Shaping a nanobody against desulfoferrodoxin

A histidine near the end of the target chain stands out at this site, an imidazole able to give or take a hydrogen bond amid a surface made mostly of loops. The target is desulfoferrodoxin from Erysipelotrichia, and the binder is a nanobody. Every structure and binding effect here, however plausible, is computed rather than measured.

Target: MRFYKCDICGNFVAMVEDSGVNPFCCGQKMTEVVANTQEEVATEKHIPVIEVKDNKAIITVGDVLHPMIKVHWIEWILLVTTEGNKRKVLSPNDAPVAEFALLPNEKVLSAYAYCNLHGLWKRDNN

Starting nanobody: QVQLAETGGGLVQPGGARTLSCAASESDFEKYLMGWYRQAPGKPRELVAEIDSEGDSAYGDSLKGRFTISRDNAANTVNLQMNNLAPEDTALYYCNAIRKEGGKAYDYWGQGTQVTVSS

Computed backbone of the complex, before any changes:
């Protein structure tokens, strides 16, 4: 799944159907937001942890819980499965966790987390 | 560009206490999210505590409520009070400052101060 952000107005979009053409916003091409998959900039843990049990996917950000304060929090968690995608919006007073119900035979493919300061992070479920 | 200078590290006996201090060299100190991170040998850097300009703070899970962050906006300082220190608290402790400008967040780091808890 590919994501883009407008550097002028801050619109953030996910490509529901991706033709490969970059979207425009505010008269210019939007900047692709590429998810980070490694903790190479050593701040807090951002890479989602995926746990599947009892027909649920439990996504925690991250190995050590990410802060959830007004100016620094995980804005949302997005789950990609064989059935599509599911998104949970979080507020600063929430835990950095999302639970998603799974249908029978629904498989988790990946999870994304977005930090308002440190951008987009991803874990692939191999 | 803010410059950060940590002080207060050193050797500590188990059960001891220590206060780390970070001085910031910037006139716009109140615009920064201030924090402390630590990195033990062979482990990734982890959040210890952070505090916004209004005094709202968050702490890392590994602290078990033993640490307290505070800031003095008039003095351009942020402090970390550490209590009941244990060998697992041995790490290089870094001051961090984050500022948003033009829709982007910028991280600034001190050089770190070592805290060593004897076993």
């Amino acid at each position: 799944m590919r994501f883009y952000k407008c550097d002028i107005c801050g619109n953030f979009v996910a490509m529901v159907e991706d033709s490969g053409v970059n979207p425009f916003c505010c008269g210019q091409k939007m900047t692709e937001v590429v998810a980070n998959t490694q903790e190479e900039v050593a701040t807090e843990k951002h890479i989602p942890v995926i746990e599947v049990k009892d027909n649920k996917a439990i996504i925690t950000v991250g190995d050590v819980l990410h802060p959830m304060i007004k100016v620094h929090w995980i804005e949302w968690i997005l789950l990609v499965t064989t059935e599509g995608n599911k998104r949970k919006v979080l507020s600063p007073n929430d835990a950095p966790v999302a639970e998603f119900a799974l249908l029978p035979n629904e498989k988790v493919l990946s999870a994304y987390a977005y930090c308002n300061l440190h951008g987009l992070w991803k874990r692939d479920n191999n | 560009q803010v410059q950060l200078a940590e002080t207060g590290g050193g050797l500590v006996q188990p059960g001891g206490a220590r206060t780390l201090s970070c001085a910031a060299s910037e006139s716009d100190f109140e615009k920064y999210l201030m924090g402390w991170y630590r990195q033990a040998p062979g482990k990734p850097r982890e959040l210890v505590a952070e505090i916004d300009s209004e005094g709202d703070s968050a702490y890392g899970d590994s602290l078990k409520g033993r640490f307290t962050i505070s800031r003095d906006n008039a003095a351009n300082t942020v402090n970390l009070q550490m209590n009941n220190l244990a060998p697992e608290d041995t790490a290089l402790y870094y001051c961090n400052a984050i500022r948003k400008e033009g829709g982007k967040a910028y991280d600034y780091w001190g050089q770190g101060t070592q805290v060593t808890v004897s076993s």

Numbering runs sequentially along each chain. The histidine is target His118, and the binder's CDR3 meets it and neighbouring Leu117. CDR1 and CDR2 cover the target loop from Pro67 to His72, while the framework rests on Ala42 to Glu44. Changes are always to the binder, and each step starts from the best design so far, the baseline.

Step 1 makes Leu33Tyr, Ser57Gly, Gly103Phe and Asp107Pro. Leu33 lies against target Val71 and His72, Ser57 grazes Ile69, Gly103 grazes Lys5, and Asp107 hydrogen-bonds to His118. The predicted hold on the target is far looser. No reliable pose emerges, though proline could not keep that hydrogen bond.

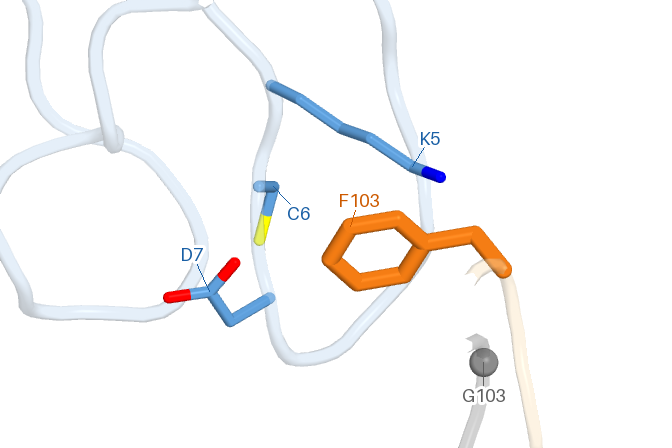
Gly103Phe, overlaid on the earlier pose near target Lys5 and Asp7, with the old residue gray, the new orange and the target blue. Dashes in these pictures mark polar contacts in a single prediction; only those that persist from model to model count as bonds in the text.

Step 2 tries Ser57Asn, Ala105Phe and Asp107Phe, replacing the residues at target Ile69, Leu117 and His118. Carrying these, the binder is predicted to be much weaker. Its placement is uncertain, but two new rings may crowd CDR3.

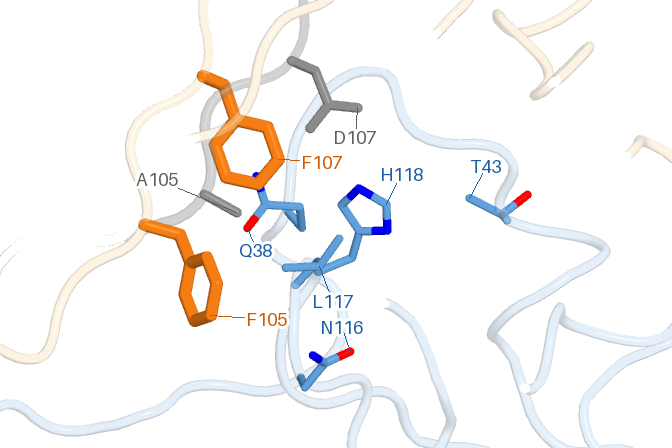
Ala105Phe and Asp107Phe with target Leu117 and His118.

Step 3 combines Asp52Ala, Asp56Glu and Asp107Glu. Asp52 sits against target Val71, Asp56 brushes Ile69 and Lys70, and Asp107 bonds to His118. With these built in, the target should find a tighter partner, and this becomes the baseline. Glu56 packs against Ile69 and hydrogen-bonds to the Lys70 backbone, while Glu107 keeps the histidine bond. Longer reach may help, as may removing a charge beside hydrophobic Val71.

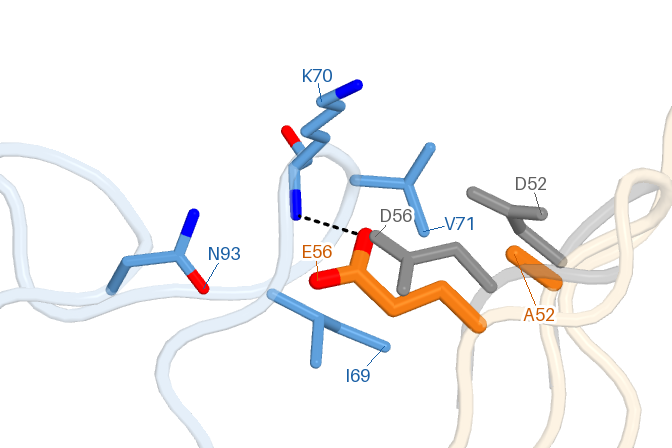
Asp56Glu and Asp52Ala with target Ile69, Lys70 and Val71.

Step 4 makes Glu56Leu and Lys100Phe. Glu56 has the contacts just described, and Lys100 lies on target Leu117 and bonds to the Asn116 backbone. The pair seems to diminish predicted affinity sharply. The complex cannot be modelled confidently, and neither new side chain can hydrogen-bond.

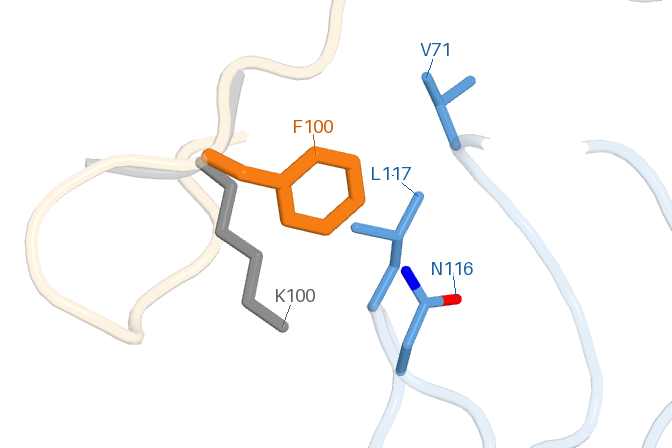
Lys100Phe, overlaid on the earlier pose near target Asn116 and Leu117.

Step 5 changes those two differently, with Glu56Ser and Lys100Ala, and adds Leu33Phe and Ile98Val at the contacts with target Val71, His72 and Leu117. The modelled grip is much looser than the baseline's. Without a dependable pose, the cause stays open.

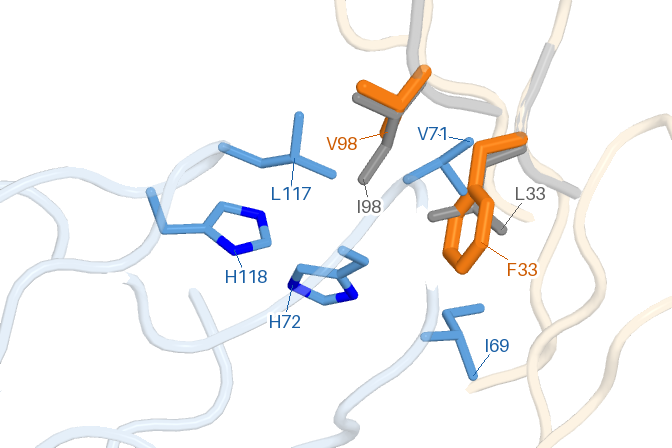
Leu33Phe and Ile98Val, overlaid on the earlier pose near target Val71, His72 and Leu117.

Step 6 makes Gly102Arg and Gly103Ala in CDR3, where Gly102 has no steady contact and Gly103 only skims target Lys5. This is probably a stronger binder, by prediction, and both changes are kept. The Ala103 backbone hydrogen-bonds to Lys5 and the residue packs against Asp7, while Arg102 brushes Ile8. Replacing two glycines may steady the loop.

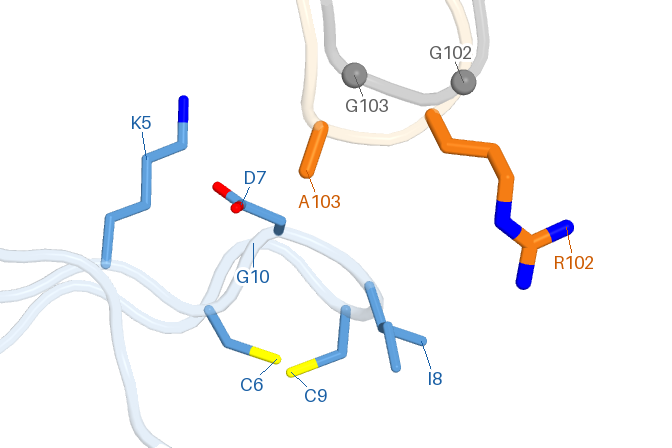
Gly103Ala and Gly102Arg with target Lys5, Asp7 and Ile8.

Step 7 tries Glu54Asp and Ser57Thr in CDR2. Glu54 has no lasting contact, and Ser57 grazes target Ile69. The target is expected to find an essentially unchanged partner, so the baseline stays. Both replacements remain just as peripheral.

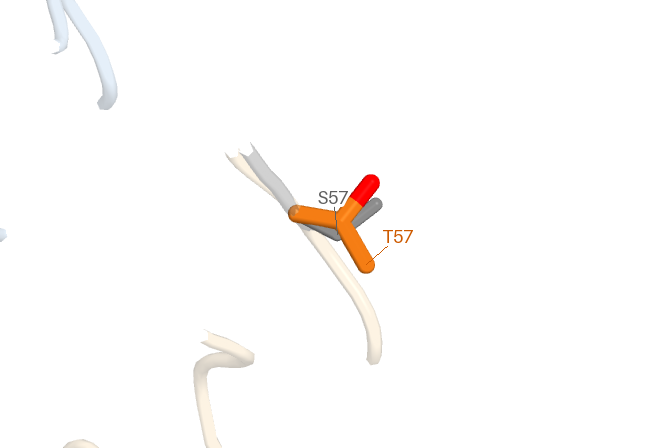
Ser57Thr, with no target residue near enough to draw.

Step 8 brings Glu56Ile, Ser57Leu, Ala105Val and Glu107Asn, at positions facing target Ile69, Lys70, Leu117 and His118. Together they appear to lower computed affinity. Leu57 gains packing on Ile69, but positions 56 and 107 lose their hydrogen bonds, and binder Leu47 and Glu50 leave Pro67. The added hydrophobic contact apparently does not cover those losses.

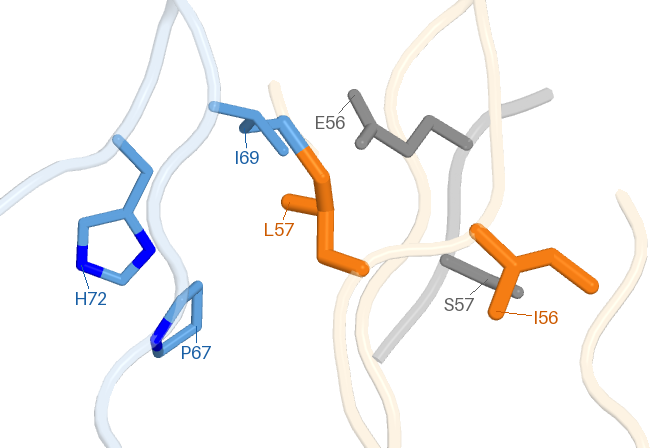
Glu56Ile and Ser57Leu with target Pro67, Ile69 and His72.

Step 9 makes Leu33Val, Glu56Arg, Ser57Arg and Glu107Ile, altering three contacts along the target's Ile69 to His72 stretch and the bond to His118. The predicted hold is far looser. No trustworthy pose results, though two arginines near target Lys70 could be repelled.

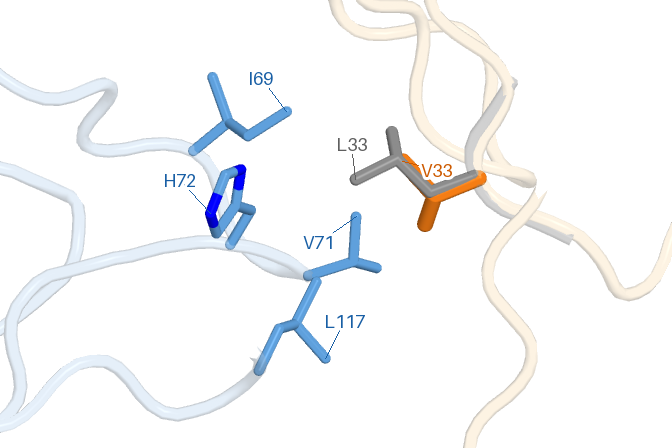
Leu33Val, overlaid on the earlier pose near target Val71 and His72.

Step 10 tries Ile98Met and Ala105Trp. Both old residues rest on target Leu117, and Ile98 now also touches His118. The resulting binder is predicted to be much weaker. Trp105 reaches His118 and Trp121, but the pose shifts, pulling binder Leu33 off His72 and Glu50 off Pro67. The indole may be too bulky for the original fit.

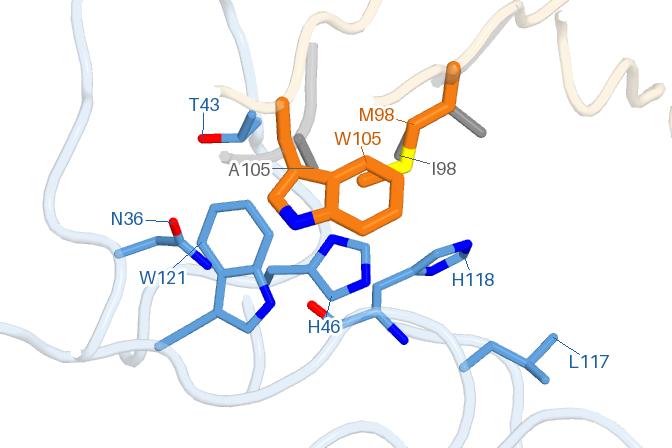
Ala105Trp and Ile98Met with target His46, Leu117, His118 and Trp121.

Step 11 combines Leu33Gly, Ser57Glu and Lys100Met, changing the residues on target Val71 and His72, beside Ile69, and at Asn116 and Leu117. The target should find a far looser partner. The binder shifts, Gly33 scarcely reaches Val71, and Met100 moves there, giving up the Asn116 bond. Removing the leucine plausibly leaves a hollow.

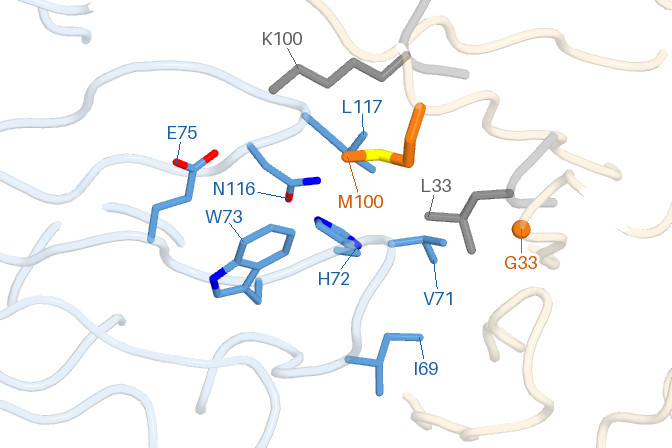
Lys100Met and Leu33Gly with target Val71, His72 and Asn116.

Step 12 makes Leu33Trp, Ala52Trp and Glu56Asp. Leu33 covers target Val71 and His72, Ala52 skims Val71, and Glu56 meets Ile69 and Lys70. These seem to cut predicted affinity severely. Asp56 forms a salt bridge with Lys70, but the pose moves, Trp33 misses His72 and Trp52 finds no steady partner. There is probably too little room for two indoles.

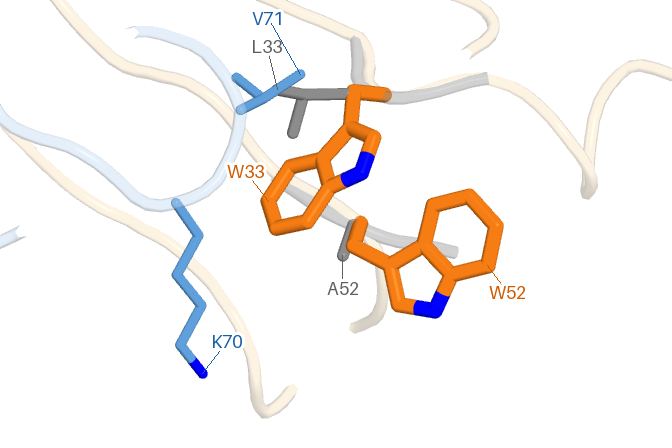
Leu33Trp and Ala52Trp with target Lys70 and Val71.

Step 13 pairs Glu56Trp with Ile98Val, replacing the contact with target Ile69 and Lys70 and the packing on Leu117 and His118. The computed hold is looser. Trp56 lies on Ile69 and Lys70 without the backbone hydrogen bond, and Val98 no longer reaches His118. Either loss could contribute.

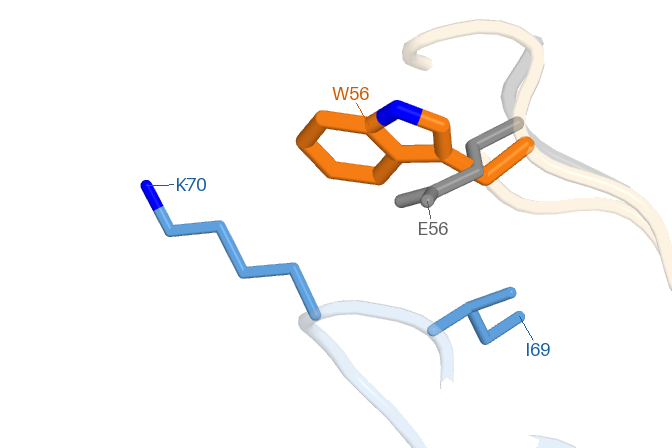
Glu56Trp with target Ile69 and Lys70.

Step 14 shortens the acids bonded to target Lys70 and His118, with Glu56Asp and Glu107Asp. Predicted binding is about the same, and the baseline stands. Asp107 keeps its bond, while Asp56 retains only the Ile69 packing. So acid length seems to matter little, which suggests that Asp52Ala contributed in step 3.

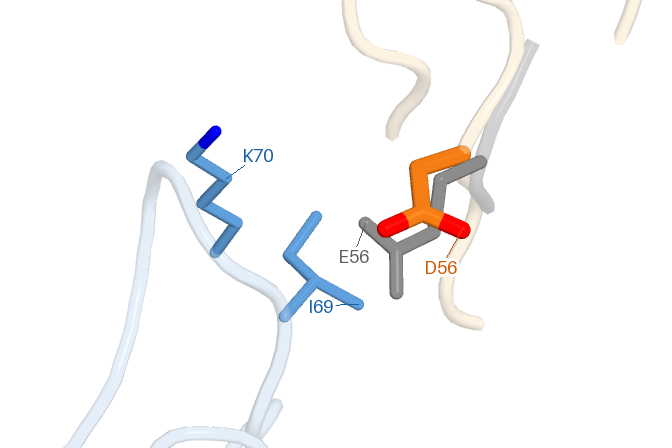
Glu56Asp with target Ile69 and Lys70.

Step 15 makes Ser53Gly, Glu54Asp, Ile98Ala and Ala103Val. The first two have no steady contacts, Ile98 lies on target Leu117 and His118, and Ala103 meets Lys5 and Asp7. The target is expected to find a tighter partner, and all four are kept. Val103 retains the Lys5 bond and packs on Cys9 and Gly10, while Ala98 just brushes Leu117. Asp54 now forms a salt bridge with Lys70, absent in step 7, perhaps because Gly53 lets the loop turn. No single change can take the credit.

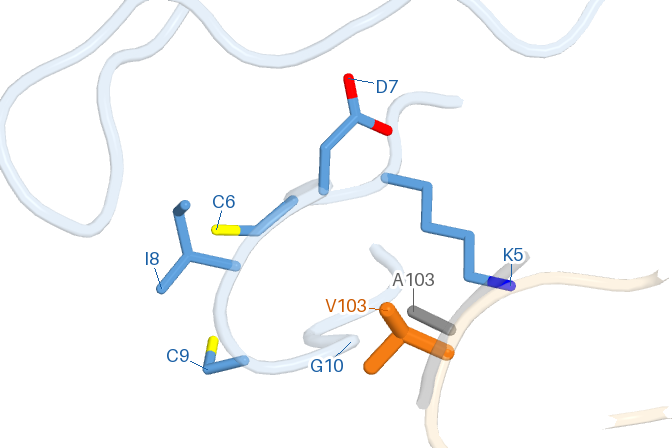
Ala103Val with target Lys5, Cys9 and Gly10.

Step 16 tries Ala52Asp, Val103Asn and Glu107Arg, at the contacts with target Val71, with Lys5, Cys9 and Gly10, and with His118. They appear to reduce modelled affinity greatly. Arg107 still bonds to His118 and Asn103 adds a bond to the Ile8 backbone, but binder Arg45, Leu47 and Glu56 lose hydrogen bonds to Glu40, Glu44 and Lys70. The local gains may come at the cost of the overall seating.

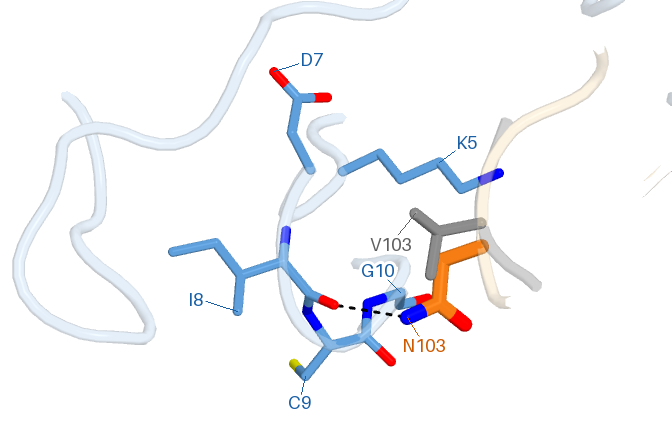
Val103Asn with target Lys5, Ile8 and Gly10.

Step 17 makes Ala52Val and Glu107Gln, where Ala52 grazes target Val71 and Glu107 bonds to His118. The predicted hold is far looser. Val52 packs on Lys70 and Val71, and Gln107 keeps the histidine bond, yet the same three hydrogen bonds vanish. Bulk at 52 or lost charge at 107 could explain both this step and the previous one.

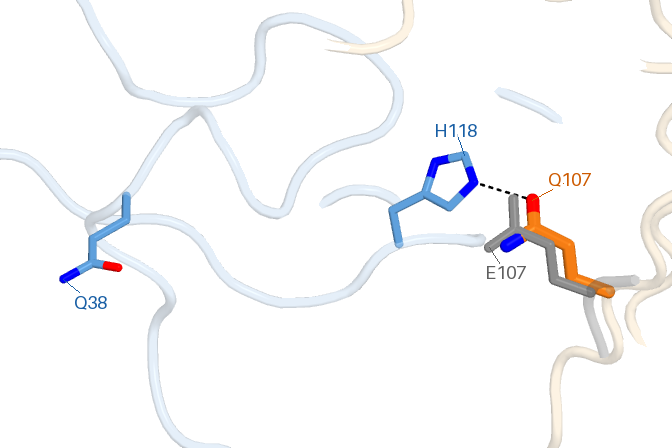
Glu107Gln with target Gln38 and His118.

The best design comes from step 15, with a confidently modelled interface and predicted binding far better than the start's. It carries Asp52Ala, Ser53Gly, Glu54Asp, Asp56Glu, Ile98Ala, Gly102Arg, Gly103Val and Asp107Glu.

Final nanobody: QVQLAETGGGLVQPGGARTLSCAASESDFEKYLMGWYRQAPGKPRELVAEIAGDGESAYGDSLKGRFTISRDNAANTVNLQMNNLAPEDTALYYCNAARKERVKAYEYWGQGTQVTVSS

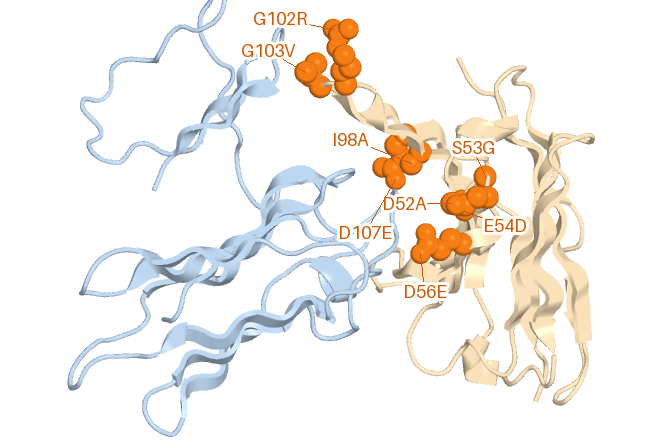
The final complex, target pale blue and binder pale orange, with changed side chains as orange spheres.

For this target, the predictions favor an acid of either length at binder position 107, facing His118, and acids at 54 and 56 around Lys70. They favor small residues at 52 and 105, beside Val71 and Leu117, and a compact hydrophobic one at 103, with its backbone bonded to Lys5. Position 98 tolerates alanine. Leu33 on Val71 and His72, and Lys100 on the Asn116 backbone, look worth keeping, although neither was changed alone. Binder Glu50 at His72 and the framework hydrogen bonds from Arg45 and Leu47 complete the interface. The things to avoid are large aromatics at these contact positions, loss of the acids at 56 and 107, and any new contact that unseats the rest of the binder.